Editing an antibody Fv against acylphosphatase

The target is acylphosphatase: MSADLLSVDFEVFGKVQGVFFRKYTQSEAKKLGLVGWVRNTAAGTVQGRVQGPGDQVRQMQEWLKTTGSPQSRIVQAQFTNEQKVQALDFTDFQVVRT

The starting Fv, with heavy (H:) and light (L:) chains each numbered sequentially: VH: QVQLQQSGPRLVRPSQTLSLTCAISGDSVSTALLFWSWIRQSPSRGLEWLGRTYFLGGVENDYAVSVKSRITVNPDTSRNQFTLQLNSVTPEDTALYYCARLYLDDPERNIWGQGTLVTVSS VL: QSALTQPASVSGSPGQSITISCTGTSSMIEYLDVVSWYQQHPDKAPKVLLYEVDLRLSGVSSRFSGSKSGNTASLTISGLQAEDQADYHCSSEAPYDPVVFGGGTKLTVL

A model of the two together, with the target as the first chain:
């Protein structure tokens, strides 16, 4: 059982804007007990950061690669800055709307 | 700012094709992942989303199940517009038709056309 | 024939609060947080008041609020005003369509 906390940045490409992708990302992250944020980009992608226990972060990464929101079509999910952290930087998982 | 201007006939005979056009100013129909939709409204059926067109590596469409066999929505990049074609119409297709740039989870970005009342009758 | 059921009409007096219901299936309402509410005045296109159950668009009065319980989403209008007299439509995702609207509710302010 890993007590390690992981932090992962993600960017998801495809039919991912205008399909509630951010809302479903928030819901899945909260279900898994994860924290972080998600937003739409000007390039038509969805990006964010997710943090929490390693096993749950891995489950979230799989959801971002293969599932997404019901009306989405994921072409690719990219993950960067995957690292162990000593503490969580957030208290909740937020949709950033700008 | 972005504006949508609708055009097309107001009377269509049963079994014919209903065709409407939505001209776009202040935006480009071909910009990736902008959802260009058609919605209609009638007293008996209320608001109905019919379908949309958008660009993602090429032209993509989503159509409502109820009209999927009869509908085509096409962009026209040279005229910066998009069209609705609904085949084999009946009087039940009589409605007020709207075009829209429609984002369900980002509605601050929504823009609606002025509406076109289309009557289907003999 | 709509998968989302709204009352056909609701009425209230100025200053009162009213609630408009929107009932659907578990897959459309209970398990999703994607209900929207539209206000439509005569001869105008609908405009969004609320989305994702309870998020107000900028410029929409806090008199408008949204909630859900089980398979029913609700729009509440407090401090009812004459200009609130309009048609109100709910919407949500359906299994095969990205948006389905309710049948609409005519609000009369008496």
């Amino acid at each position: 059982m890993s007590a390690d906390l992981l932090s992962v940045d993600f960017e998801v490409f495809g039919k991912v804007q205008g399909v509630f992708f951010r809302k479903y990302t928030q819901s899945e992250a909260k279900k898994l007990g994860l924290v972080g944020w998600v937003r739409n980009t000007a390039a038509g992608t969805v990006q964010g950061r997710v943090q929490g226990p390693g096993d749950q972060v891995r489950q979230m990464q799989e959801w971002l690669k293969t599932t997404g929101s019901p009306q989405s079509r994921i072409v690719q999910a990219q993950f960067t800055n995957e690292q162990k952290v000593q503490a969580l930087d957030f208290t909740d998982f937020q949709v950033v709307r700008t | 700012q972005v504006q949508l201007q609708q055009s097309g006939p107001r009377l269509v005979r049963p079994s014919q094709t209903l065709s409407l056009t939505c001209a776009i100013s202040g935006d480009s129909v071909s910009t990736a992942l902008l959802f260009w939709s058609w919605i209609r409204q009638s007293p008996s059926r209320g608001l109905e989303w019919l379908g949309r067109t958008y660009f993602l590596g090429g032209v993509e469409n989503d159509y409502a199940v109820s009209v999927k066999s009869r509908i085509t929505v096409n962009p026209d990049t040279s005229r910066n517009q998009f069209t609705l074609q609904l085949n084999s119409v009946t009087p039940e297709d009589t409605a007020l038709y709207y075009c829209a740039r429609l984002y369900l989870d980002d509605p601050e970005r929504n823009i609606w056309g002025q509406g076109t009342l289309v009557t289907v009758s003999s | 024939q709509s998968a989302l059921t709204q009352p056909a009409s609701v009425s209230g007096s100025p200053g009162q609060s009213i609630t408009i219901s929107c009932t659907g299936t578990s897959s459309m309402i209970e398990y999703l947080d994607v209900v929207s509410w539209y206000q439509q005045h005569p001869d105008k296109a609908p405009k969004v008041l609320l989305y994702e159950v309870d998020l107000r668009l900028s410029g929409v009065s806090s008199r408008f609020s949204g909630s859900k319980s089980g398979n029913t989403a609700s729009l509440t209008i407090s401090g009812l005003q004459a200009e609130d007299q309009a048609d109100y439509h709910c919407s949500s995702e359906a299994p095969y369509d990205p948006v389905v609207f309710g049948g609409g509710t005519k609000l009369t302010v008496l």

All structures and effects on binding described here are computed predictions, not laboratory measurements.

Q: The first round is H:F35G. This CDR-H1 phenylalanine rests against target K15, G18 and V19. What happens without its ring?

A: The design ranks far lower, and the starting Fv remains the incumbent, the best design so far. No reliable bound arrangement emerges. The ring probably supplies a broad surface for this target loop, which glycine cannot replace.

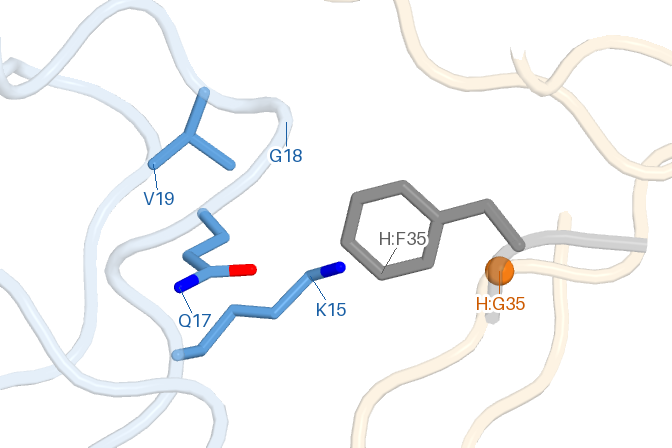
H:F35G beside target K15, G18 and V19, with the old side chain gray, the new one orange and target residues blue. Each close-up shows one of several predicted models, with close polar atoms joined by dashes; only those that persist from model to model count as bonds in the text.

Q: H:D105 in CDR-H3 lies against target G18 and F20, hydrogen-bonds to the F20 backbone and forms a salt bridge with R22. Its own backbone bonds to target R22 and R97. How does H:D105Y fare?

A: It is predicted to impair binding severely and is dropped. The Fv can no longer be placed with confidence. A bulky, neutral ring likely cannot stand in for a small carboxylate that engages both backbone and arginine.

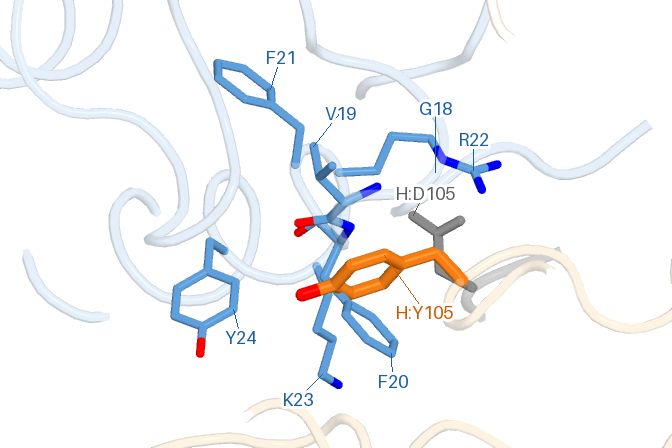
H:D105Y, overlaid on the incumbent's pose, with target G18 through Y24.

Q: What about L:D97T, where the CDR-L3 aspartate only grazes target Q71?

A: The ranking is essentially unchanged, so the incumbent stays. Threonine makes the same glancing contact, which suggests that the charge here matters little.

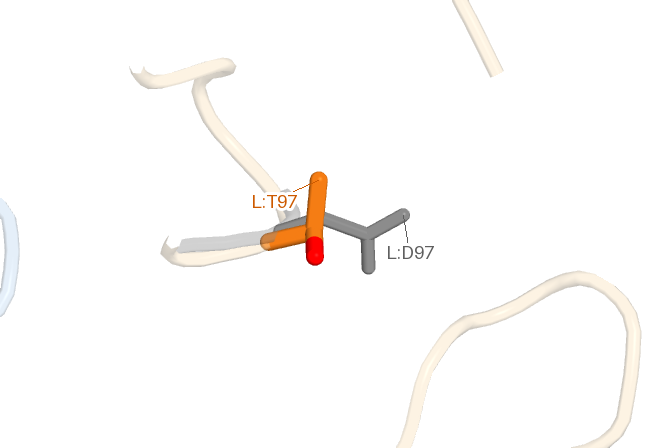
L:D97T, with no target residue near enough to draw.

Q: In CDR-H2, H:Y54 leans on target K15 and hydrogen-bonds to it, while H:L56 covers target G14 and K15. What comes of H:Y54F+H:L56V?

A: The pair is computed to be strongly unfavorable and is set aside. The modelled complex is too uncertain to read contacts from. Losing the tyrosine hydroxyl, a partner for the lysine, is a plausible cause, although this round does not separate the edits.

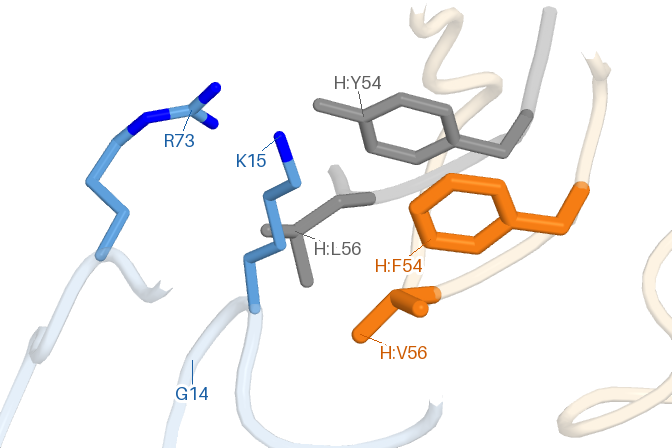
H:Y54F+H:L56V near target G14, K15 and R73.

Q: H:L33 in CDR-H1 sits against target G44. What does H:L33G do?

A: It is predicted to improve binding and enters the incumbent. Glycine keeps no lasting contact with the target, so contacts do not explain the gain. Less bulk or a freer backbone may help the loop settle.

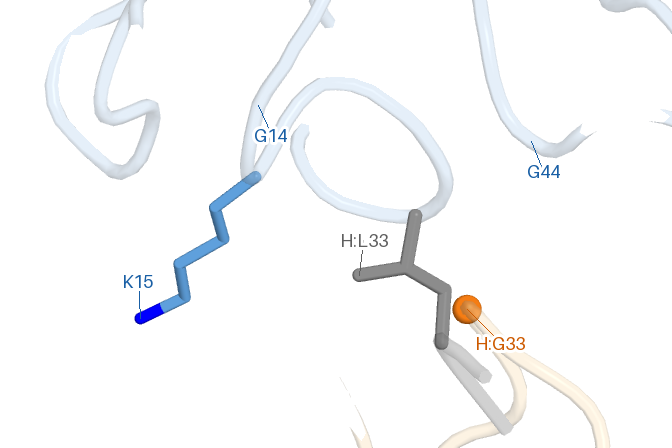
H:L33G with target G14, K15 and G44.

Q: In CDR-L2, L:E52 presses on target F20 and K23 and forms a salt bridge with R97, which L:L55 just brushes. How does L:E52V+L:L55W compare?

A: It ranks about level with the incumbent and is not adopted. Valine still meets target F20 and K23 but gives up the salt bridge, while tryptophan lies against target V95 and R97. The added packing may offset the lost charge pair, or both edits may matter little.

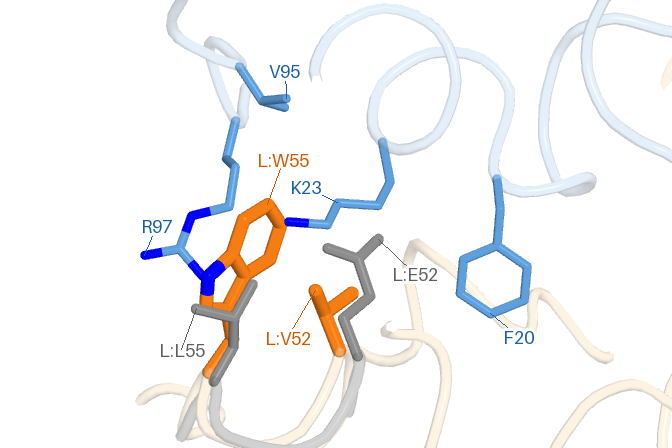
L:E52V+L:L55W with target F20, K23, V95 and R97.

Q: H:E60 in CDR-H2 makes a salt bridge with target R73. What follows from H:E60Y?

A: The variant is predicted to bind worse, and glutamate stays. Tyrosine rests against target R73, and H:R52 gains a hydrogen bond to target Q71. Apparently these do not repay the loss of an opposite charge beside the arginine.

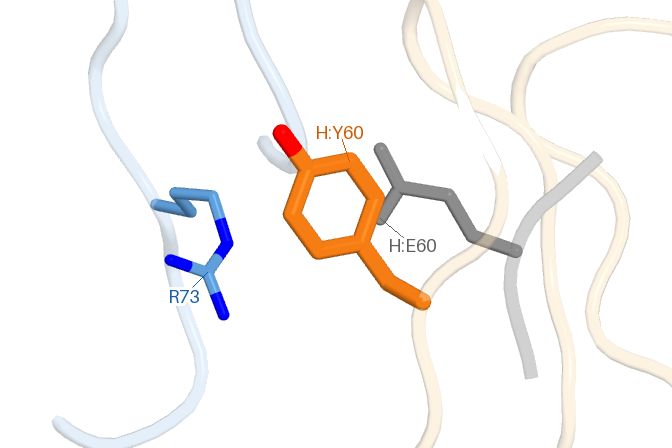
H:E60Y beside target R73.

Q: In the incumbent, L:V34 of CDR-L1 nestles against the rings of target F20 and Y24. How does L:V34Y turn out?

A: It is far inferior by the score and is discarded. Tyrosine keeps those neighbors, reaches target K23 and hydrogen-bonds to Y24. New polar links join H:D106 to target N40, H:R109 to target Q17 and L:E52 to target K23. However, L:L32, L:E52 and L:E93 lose their packing against target Y24, K23 and F20, respectively. The large ring seems to disturb a close fit, whatever bonds it adds.

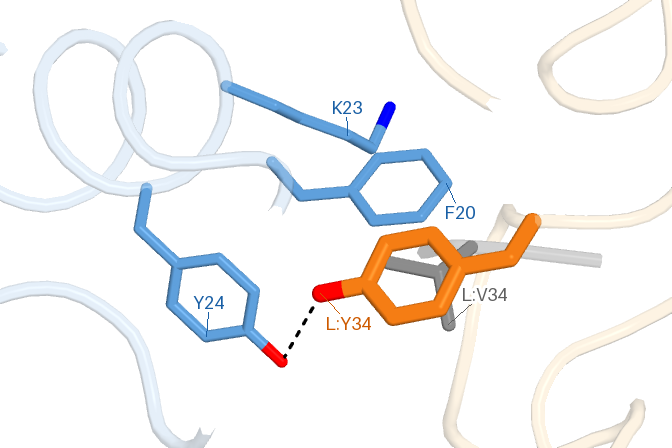
L:V34Y among target F20, K23 and Y24.

Q: L:E52 still touches target F20 and K23 and pairs with R97. What is the effect of L:E52Y alone?

A: This design ranks much lower, leaving the incumbent in place. Tyrosine preserves the packing but not the salt bridge. Valine lost that bridge too, with no net cost when accompanied by L:L55W, so either the tryptophan compensated or tyrosine's bulk brings its own penalty.

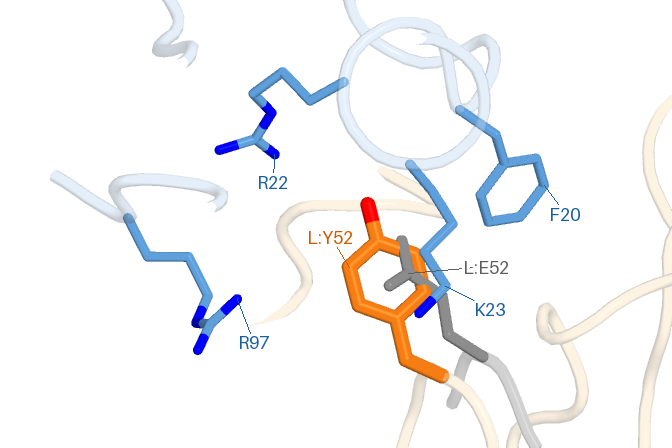
L:E52Y with target F20, R22, K23 and R97.

Q: H:D105E lengthens by one carbon the acid that engages target G18, F20, R22 and R97. Where does it rank?

A: Far lower, so aspartate is retained. Glutamate packs against target G18 and F20, bonds to their backbones and keeps the salt bridge to R22, but its own backbone no longer bonds to R22 or R97. Elsewhere, H:Y54 loses its hydrogen bond to target K15, H:F35 leaves target V19 and L:D33 leaves target K23, while H:R52 bonds to the target G18 backbone and L:V34 reaches target K23. The extra length probably shifts the surrounding interface, so charge alone is not enough.

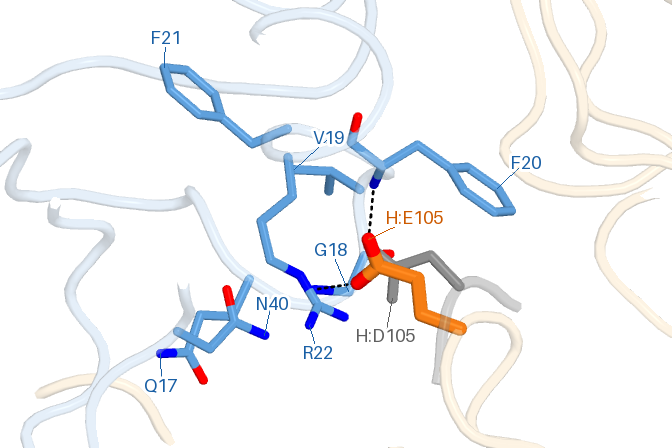
H:D105E with target Q17 through R22 and N40.

Q: L:I29 in CDR-L1 has no persistent contact with the target. What does L:I29V bring?

A: The edit is computed to be favorable and is carried forward. Valine also stays clear of the target, but nearby L:D33 gains a salt bridge with target K23. The effect is presumably indirect, through the shape of the loop, and the bridge need not be its cause.

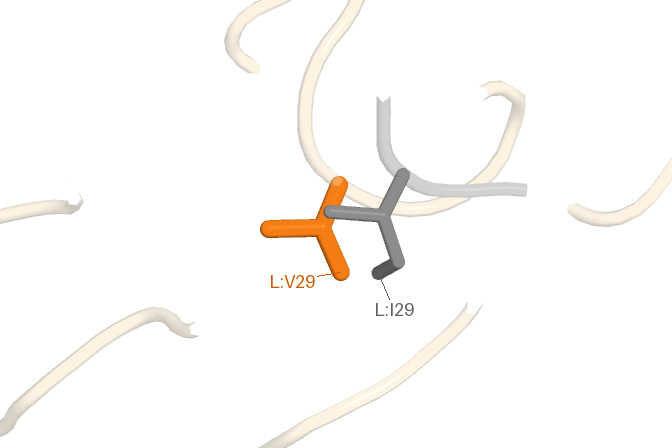
L:I29V, with no target residue within drawing distance.

Q: H:L56 lies over target G14 and K15, and H:Y103 in CDR-H3 meets target G18. What is the result of H:L56V+H:Y103I?

A: This pair is predicted to bind better, and both edits join the incumbent. Valine holds the leucine's contacts, while isoleucine only skims target G18. The contacts offer no clear reason, and neither edit can be credited alone. Valine's acceptability here does point toward H:Y54F as the likelier problem in the fourth round.

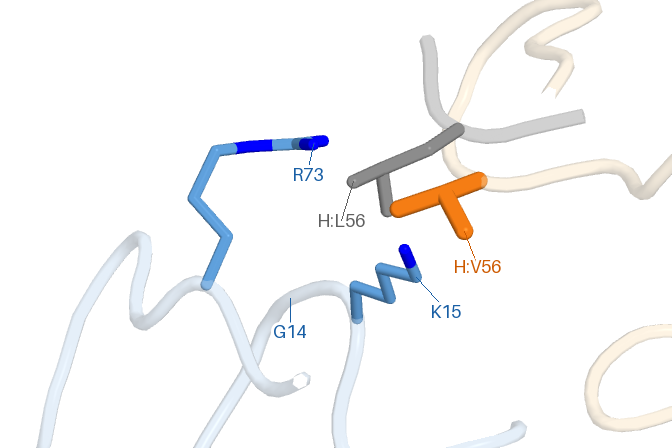
H:L56V near target G14, K15 and R73.

Q: H:R52 in CDR-H2 holds its positive charge close to that of target K15. How does H:R52F do?

A: It is inferior by the score, and arginine remains. Phenylalanine finds no stable target contact, although H:D105 gains a hydrogen bond to the target G18 backbone. Removing a repulsion might be expected to help, so the contacts leave this unexplained. Perhaps arginine organizes the binder's nearby acidic side chains.

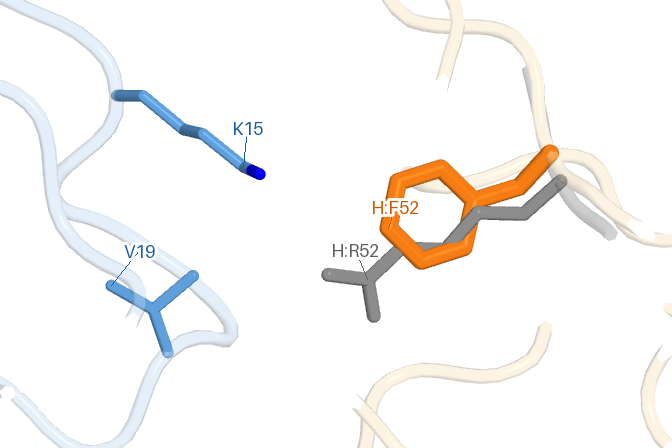
H:R52F beside target K15 and V19.

Q: L:D33 in CDR-L1 lies against target K23, the lysine it paired with after L:I29V. What happens with L:D33T?

A: The design ranks higher and becomes the incumbent. Threonine only brushes target K23 and Y24, but L:Y31 now rests on target P70, and L:E93 on target F20. A neutral residue may let its neighbors pack more closely, and an acid here appears dispensable.

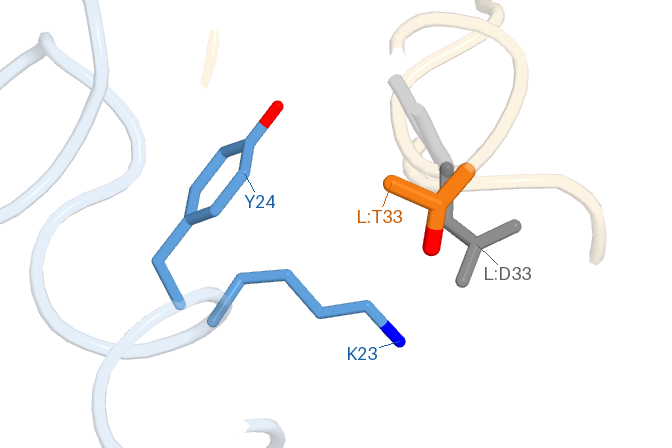
L:D33T with target K23 and Y24.

Q: In the same loop, L:Y31 touches target P70, and L:V34 touches target F20 and Y24. How does L:Y31I+L:V34F fare?

A: It is predicted to impair binding and is not kept. Isoleucine loses touch with the target, while phenylalanine contacts target F20, K23 and Y24. Either the lost proline contact or crowding at L:34, as suspected with tyrosine, could be responsible.

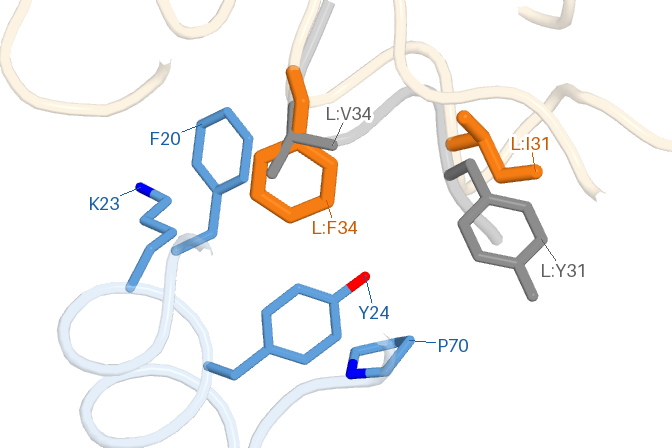
L:Y31I+L:V34F with target F20, K23, Y24 and P70.

The best design overall carries H:L33G+H:L56V+H:Y103I+L:I29V+L:D33T. It ranks far higher than the start, and its interface is predicted with confidence.

Its sequence is: VH: QVQLQQSGPRLVRPSQTLSLTCAISGDSVSTAGLFWSWIRQSPSRGLEWLGRTYFVGGVENDYAVSVKSRITVNPDTSRNQFTLQLNSVTPEDTALYYCARLILDDPERNIWGQGTLVTVSS VL: QSALTQPASVSGSPGQSITISCTGTSSMVEYLTVVSWYQQHPDKAPKVLLYEVDLRLSGVSSRFSGSKSGNTASLTISGLQAEDQADYHCSSEAPYDPVVFGGGTKLTVL

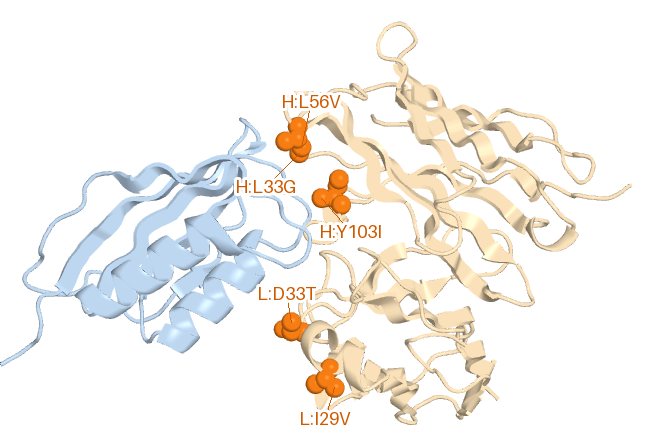
The final complex, with the target pale blue, the binder pale orange and side chains that differ from the start as orange spheres.

For this target, the predictions favor a close fit to the stretch from G14 to Y24. They prefer aspartate at H:105, short enough to bond to the target's G18 to F20 backbone while pairing with R22, and a ring at H:35 against target K15, G18 and V19. Target K15 is also held by H:Y54, whose hydroxyl is probably worth keeping, and by a salt bridge from framework H:D62. Acids at H:60 and L:52 suit target R73 and R97. Around target F20, a small hydrophobic residue is favored at L:34, alongside H:L104 and L:E93, which also hydrogen-bonds to target Y24.

The predictions disfavor aromatic replacements at H:52, H:60, H:105, L:34 and L:52, and even a longer acid at H:105. Every retained edit brings a side chain of smaller or similar size, so the computed advantage lies in preserving the central contacts and trimming around them.